Replacements in a minibinder against the caspase-1 CARD domain

The target is the CARD domain of human caspase-1.

Target sequence: MADKVLKEKRKLFIRSMGEGTINGLLDELLQTRVLNKEEMEKVKRENATVMDKTRALIDSVIPKGAQACQICITYICEEDSYLAGTLGLSA

Starting binder: SILEELFRILKHPSLEEVVRAVEVAKEVARNVKDDPEALRQAKELGRDLERLAAKGSLSDEEWKTFKRILRMLYAVQKTVEEEEAAAQ

Co-folded model of the target and the binder:
Amino acid sequence: MADKVLKEKRKLFIRSMGEGTINGLLDELLQTRVLNKEEMEKVKRENATVMDKTRALIDSVIPKGAQACQICITYICEEDSYLAGTLGLSA
Amino acid sequence: SILEELFRILKHPSLEEVVRAVEVAKEVARNVKDDPEALRQAKELGRDLERLAAKGSLSDEEWKTFKRILRMLYAVQKTVEEEEAAAQ
């Protein structure tokens, strides 16, 4: 299940995430309504570094369930194959 | 498989693939018919694809919307497949 994948790989996600990908992912999650605008703005406003934003994003998405987590994984696999490879993700 | 087809379309979108995605969404709906929320999602996403397919050409923003719909369909199908496998 995709939420288990995010839980298991949480530290590697935080360590490996890039600024371009975190920004694209935040936009994707807003547009798919996984996050609302308040949630997305809170991630951006309360977290200065890419690592802190990634931590907040991952922790926000996991409780939203397997579909939400799968949207994250599929986005990364399609839009950032280098990151997907680093994380050992398959779509 | 449906998941492989959806991901292939995501990597190489085209107007022909928008039309094909409508048929893939119908197959997703058939596969998830016993999960009412998944069925509702698949049907809504299918209607969104039909609207895009009717346009004949898509703007850059509409291509982004198309890919977003495909990622949502992928998530619906994969989640139900994994729940069914876990129930076996």

All structures and outcomes here are computed predictions, and none has been tested by experiment.

1. We begin with R68->L/E82->I on the binder's fourth helix, and this mutant badly underperforms the start in silico. Originally R68 lies against target Q31 and T32, and E82 against target M1. With both charged side chains turned hydrophobic, the binder cannot be placed reliably. The start remains the running best.

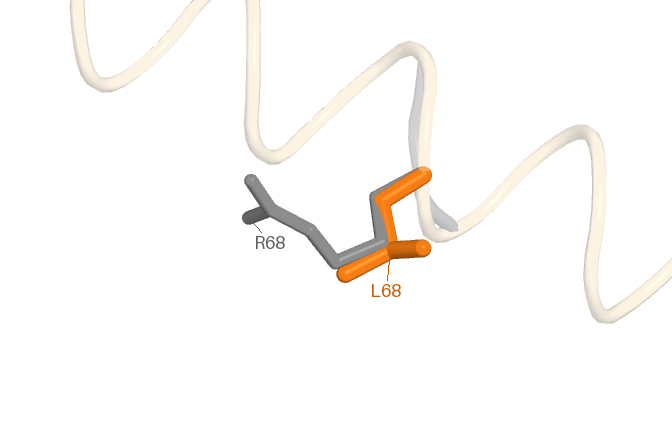
R68->L, with the old binder overlaid on the new pose, the old side chain gray and the new one orange; target residues, blue in these close-ups, are too distant to appear. The close-ups each come from a single predicted structure, whose polar contacts are dashed; a bond that most other predictions lack is treated as absent in the text.

2. Next comes Q41->S/K78->T/E82->V, which is inferior by the score. Binder Q41 hydrogen-bonds to target Q67, K78 meets target Q70 and the backbone of target A91, and E82 touches target M1. The shorter replacements may not reach these partners, though the mutant's pose is too uncertain to tell.

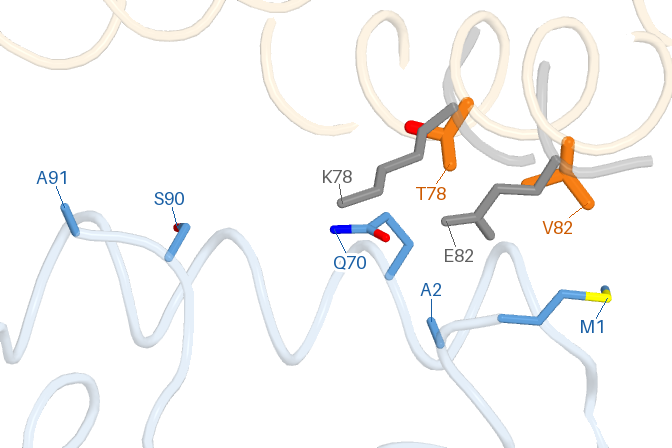
K78->T/E82->V beside target M1, A2, Q70, S90 and A91.

3. K33->G/T79->V outperforms the running best in silico. Binder loop position 33 has no lasting target contact either way. T79 only grazes target A66 and Q67, whereas valine settles against both. Trading a hydroxyl for a methyl plausibly improves that fit, although the glycine may also contribute. We carry both forward.

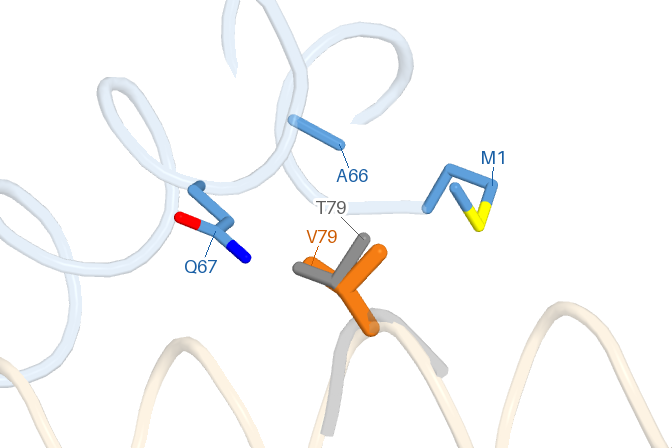
T79->V with target M1, A66 and Q67.

4. With A75->T/K78->S, the design is far inferior by the score and has no dependable pose. Binder A75 sits against target Q67 and Q70, where a branched threonine may be crowded. Serine is probably too short to take over K78's contacts with target Q70 and A91.

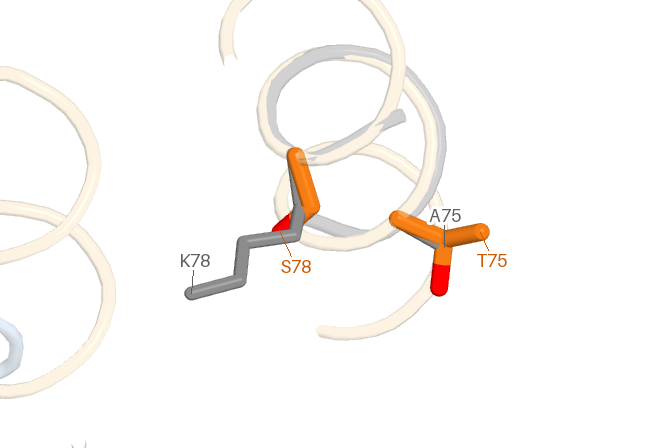
A75->T/K78->S, with the old binder overlaid on the new pose and no target residue in range.

5. A75->T/K78->L/V79->W underperforms heavily in silico. The original residues together cover target A66, Q67 and Q70, and the mutant's placement is unresolved. Leucine cannot make lysine's side-chain hydrogen bond to target A91, and tryptophan may be too bulky, but we cannot separate these effects from threonine's.

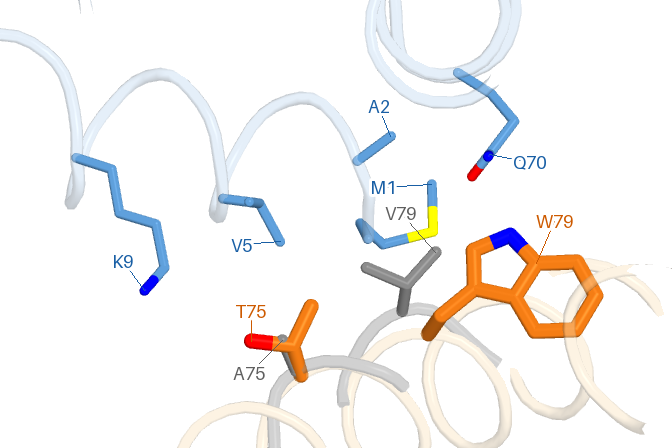
V79->W/A75->T near target M1, A2, V5, K9 and Q70, with the old binder overlaid on the new pose.

6. By the score, L10->N/R71->Y is greatly inferior. Binder L10 rests on target E78, while R71 lies against target Y75 and forms salt bridges with target E28, E78 and E79. Tyrosine offers this acidic cluster no positive charge, a likely reason why no trustworthy pose emerges.

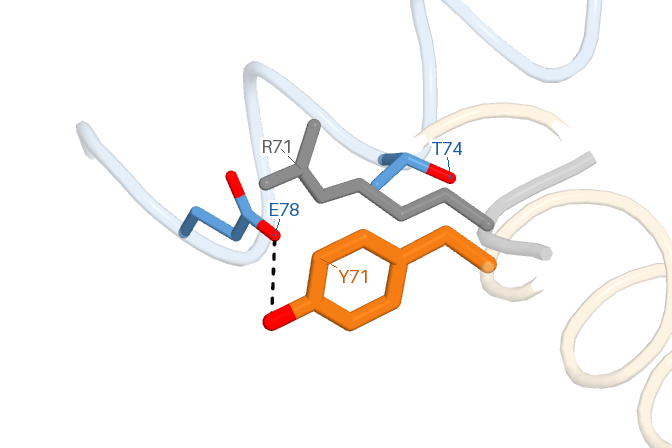
R71->Y near target T74 and E78, with the old binder overlaid on the new pose.

7. The charge reversals R47->E/E83->K slightly outperform the running best in silico. Neither position holds a contact with the target before or after, so contacts do not explain the small gain. Both replacements are kept.

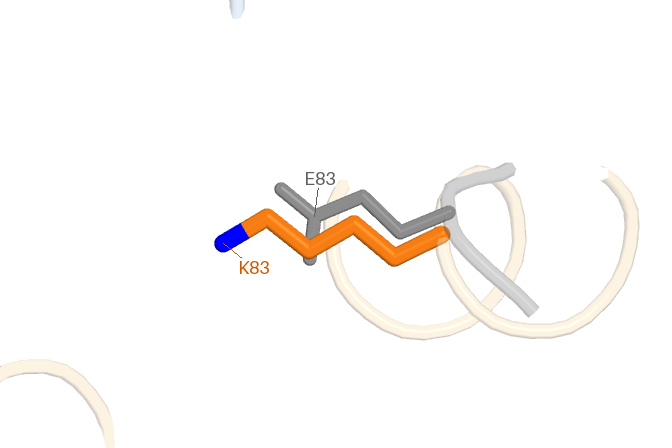
E83->K, with no target residue close enough to draw.

8. K26->R/V76->L is probably inferior by the score. Binder position 26 stays off the interface, and leucine presses against target Q67, which valine only brushes. Meanwhile binder A75 shifts from target Q67 to I71, and binder F7 loses target E78, suggesting that the extra bulk nudges the binder aside. The running best stands.

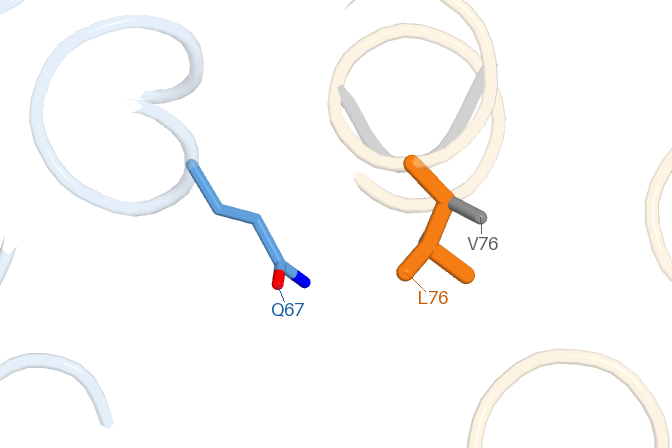
V76->L next to target Q67.

9. In silico, K67->R/Y74->M/K78->F underperforms by a wide margin, leaving the pose uncertain. Binder K67 pairs with target E78 and E79, and K78 leans on target Q70. Binder Y74 covers target Q70, T74 and A91 and hydrogen-bonds to that alanine's backbone. Arginine preserves the charge, so the other replacements seem the likelier causes.

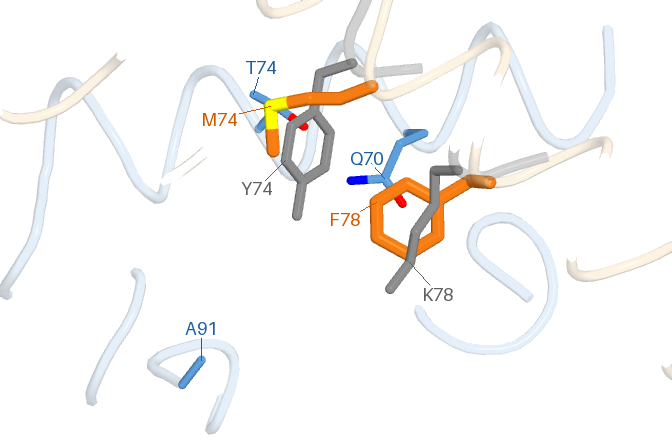
Y74->M/K78->F with target Q70, T74 and A91.

10. Now take S1->N/T65->Q/E84->R, which is superior by the score. None of these positions engages the target steadily. Elsewhere, binder R68 exchanges a salt bridge with target E28 for packing against it, which does not obviously account for the gain. This mutant becomes the running best.

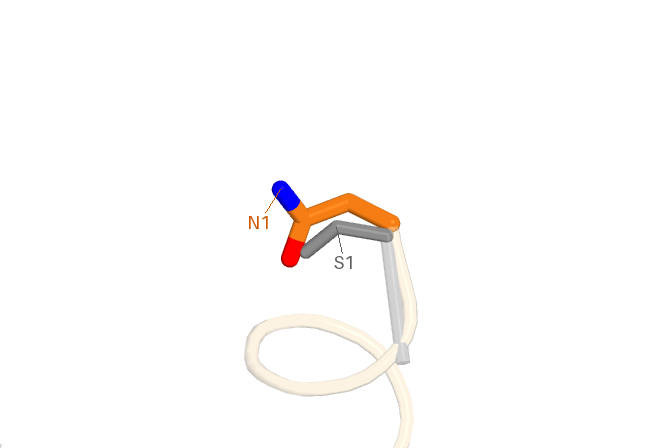
S1->N, with no target residue nearby.

11. L6->I/K64->R/V80->A performs about level with the running best in silico and is not kept. The replaced residues lie outside the contact surface. Binder L10 and K67 stop packing against target E78, which suggests that this packing can loosen at little cost.

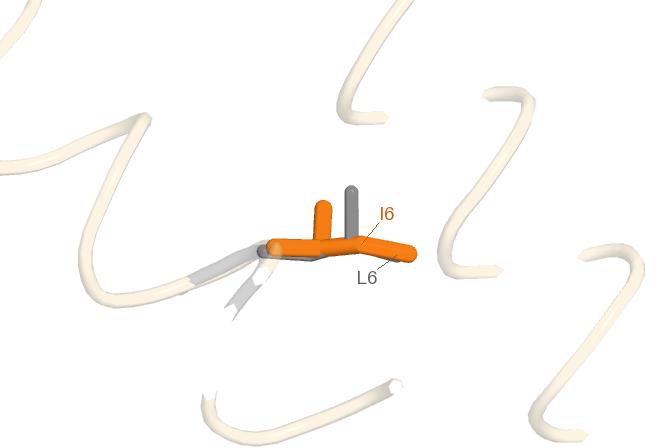
L6->I, with the target out of range.

12. E16->P/A21->S, in the binder's second helix, is roughly equal by the score. Neither site has a stable target contact, old or new, and binder L10 and K67 again lose their packing with target E78. The running best is unchanged.

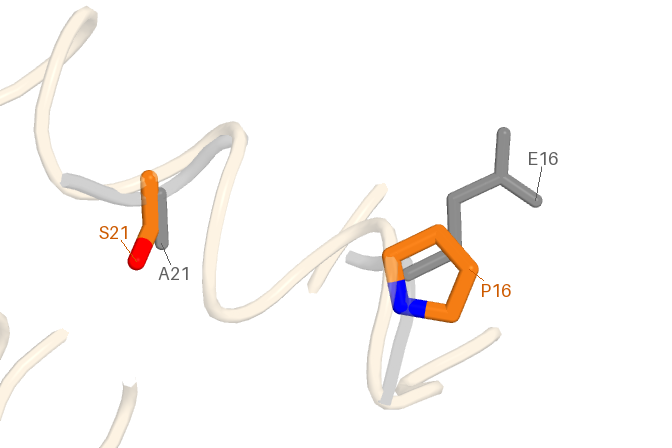
E16->P/A21->S, with no target residue in view.

13. The mutant K67->H/R68->V/Y74->T severely underperforms in silico and cannot be positioned with confidence. Mostly neutral histidine is a poor substitute in K67's salt bridges to target E78 and E79. Valine probably cannot span target E28, Q31 and T32 as R68 does, nor threonine reach target A91 as Y74 does.

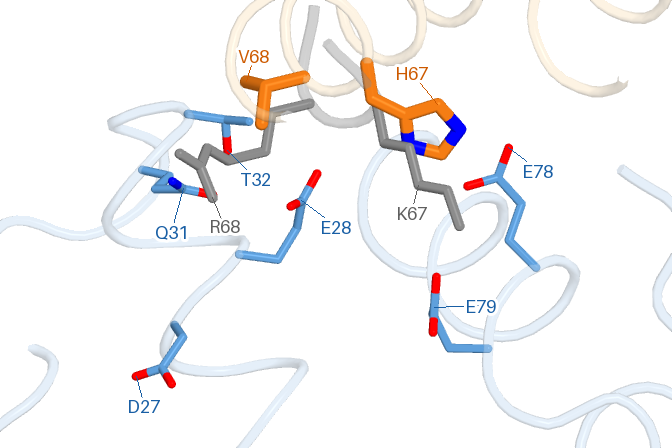
R68->V/K67->H among target D27, E28, Q31, T32, E78 and E79.

14. R40->E/E47->K/K78->Y proves far inferior by the score. The new tyrosine touches target M1 and Q70, but lysine's hydrogen bond to the backbone of target A91 disappears. Binder Y74 loses its own bond there and its contact with target T74; binder F7 leaves target E78, while binder A75 gains target I71. The lost hydrogen bonds are a plausible cause, although the charge reversals away from the interface may matter too.

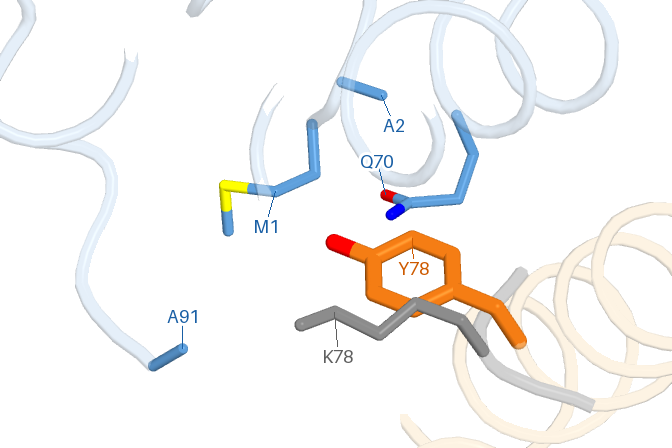
K78->Y beside target M1, A2, Q70 and A91.

15. A29->L/G56->S underperforms the running best in silico. Neither position contacts the target steadily. Binder K67 loses its packing against target E78, but that also happens in mutants 11 and 12 without a penalty, so the contacts leave this result unexplained.

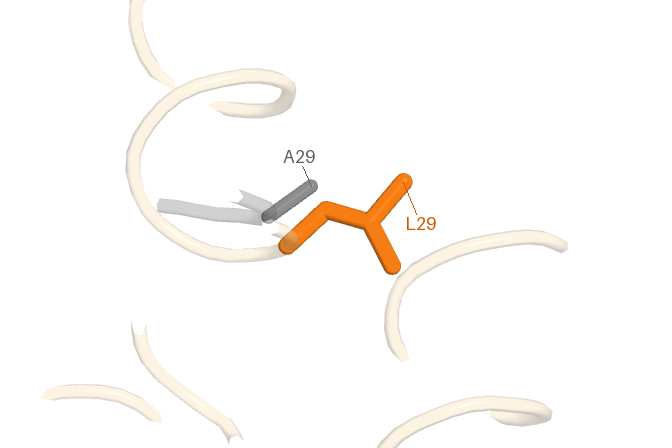
A29->L, with no target residue within drawing distance.

16. For K43->R/R51->A, the result in silico is essentially a tie. Both sites are on the binder's third helix, clear of the target, and no contact changes. We stay with the running best.

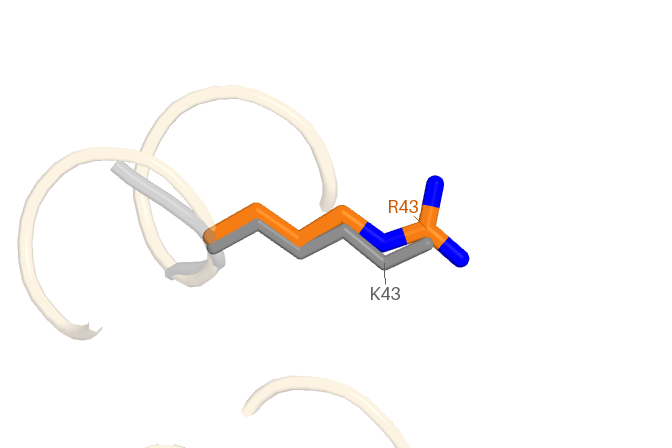
K43->R, with no neighbouring target residue.

17. K11->N/E82->M is markedly inferior by the score, and its pose is unreliable. Binder K11 only skims target C77 and E78, and E82 rests against target M1. Losing a positive charge near target E78 could hurt, as could losing a glutamate near the target's amino terminus.

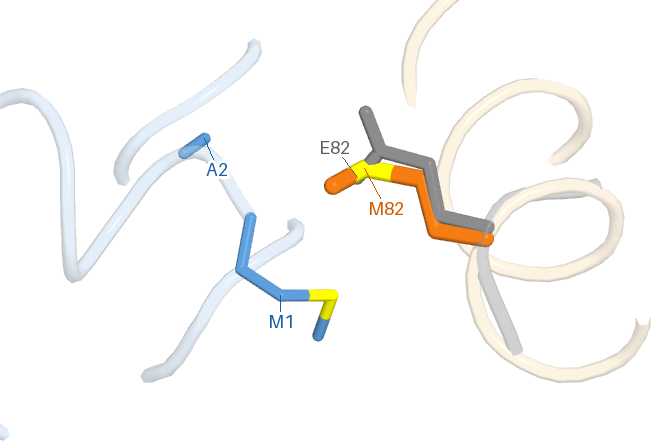
E82->M with target M1 and A2.

18. Q41->Y/A75->F underperforms sharply in silico. It removes the glutamine that hydrogen-bonds to target Q67 and puts a large ring where alanine fits against target Q67 and Q70. Crowding is a reasonable inference, but there is no firm pose to confirm it.

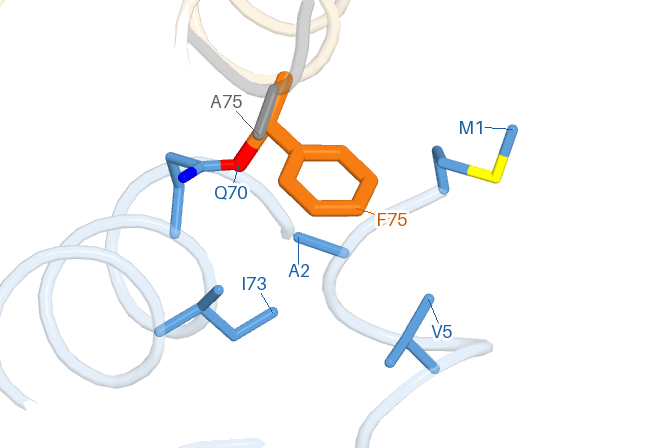
A75->F near target M1, A2, V5, Q70 and I73, with the old binder overlaid on the new pose.

The overall best is mutant 10, which carries S1->N/K33->G/R47->E/T65->Q/T79->V/E83->K/E84->R. It is far superior to the start by the score, and its interface is predicted with confidence.

Final binder: NILEELFRILKHPSLEEVVRAVEVAKEVARNVGDDPEALRQAKELGEDLERLAAKGSLSDEEWKQFKRILRMLYAVQKVVEEKRAAAQ

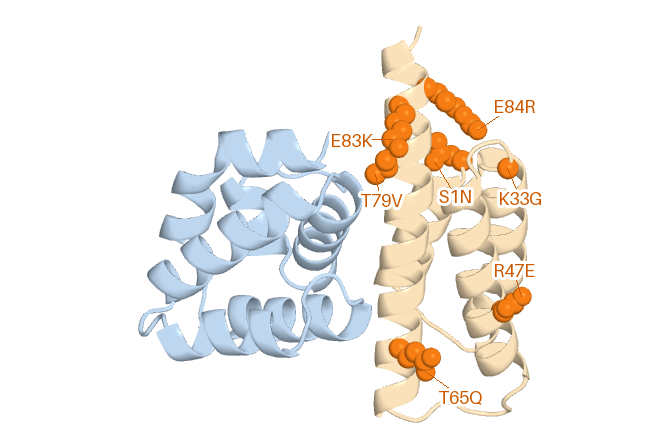
The whole final complex, with the target pale blue, the binder pale orange and the side chains that differ from the start as orange spheres.

So what does this target want? The predictions favor an interface carried by the binder's fourth helix, with positive K67 and R71 facing the acidic patch of target E28, E78 and E79. Beside them, the long side chains of binder R68 and M72 cover the area around target T32, while hydrophobic F7 and L10 from the first helix lie against target E78.

Further along, they favor binder Y74 and K78, which both pack against target Q70 and donate hydrogen bonds to the backbone of target A91. Around target Q67, the preferred binder residues are a small A75, a compact hydrophobic V79 and a hydrogen-bonding Q41, with E82 retained beside target M1.

The changes to avoid, by these predictions, are removing the positive charges at binder positions 67, 68, 71 and 78, replacing Y74, enlarging A75 and making position 82 hydrophobic. Positions outside the interface are worth varying, since all the retained replacements except T79->V lie there. Every mutant combines replacements, however, so each preference at a single position remains an inference.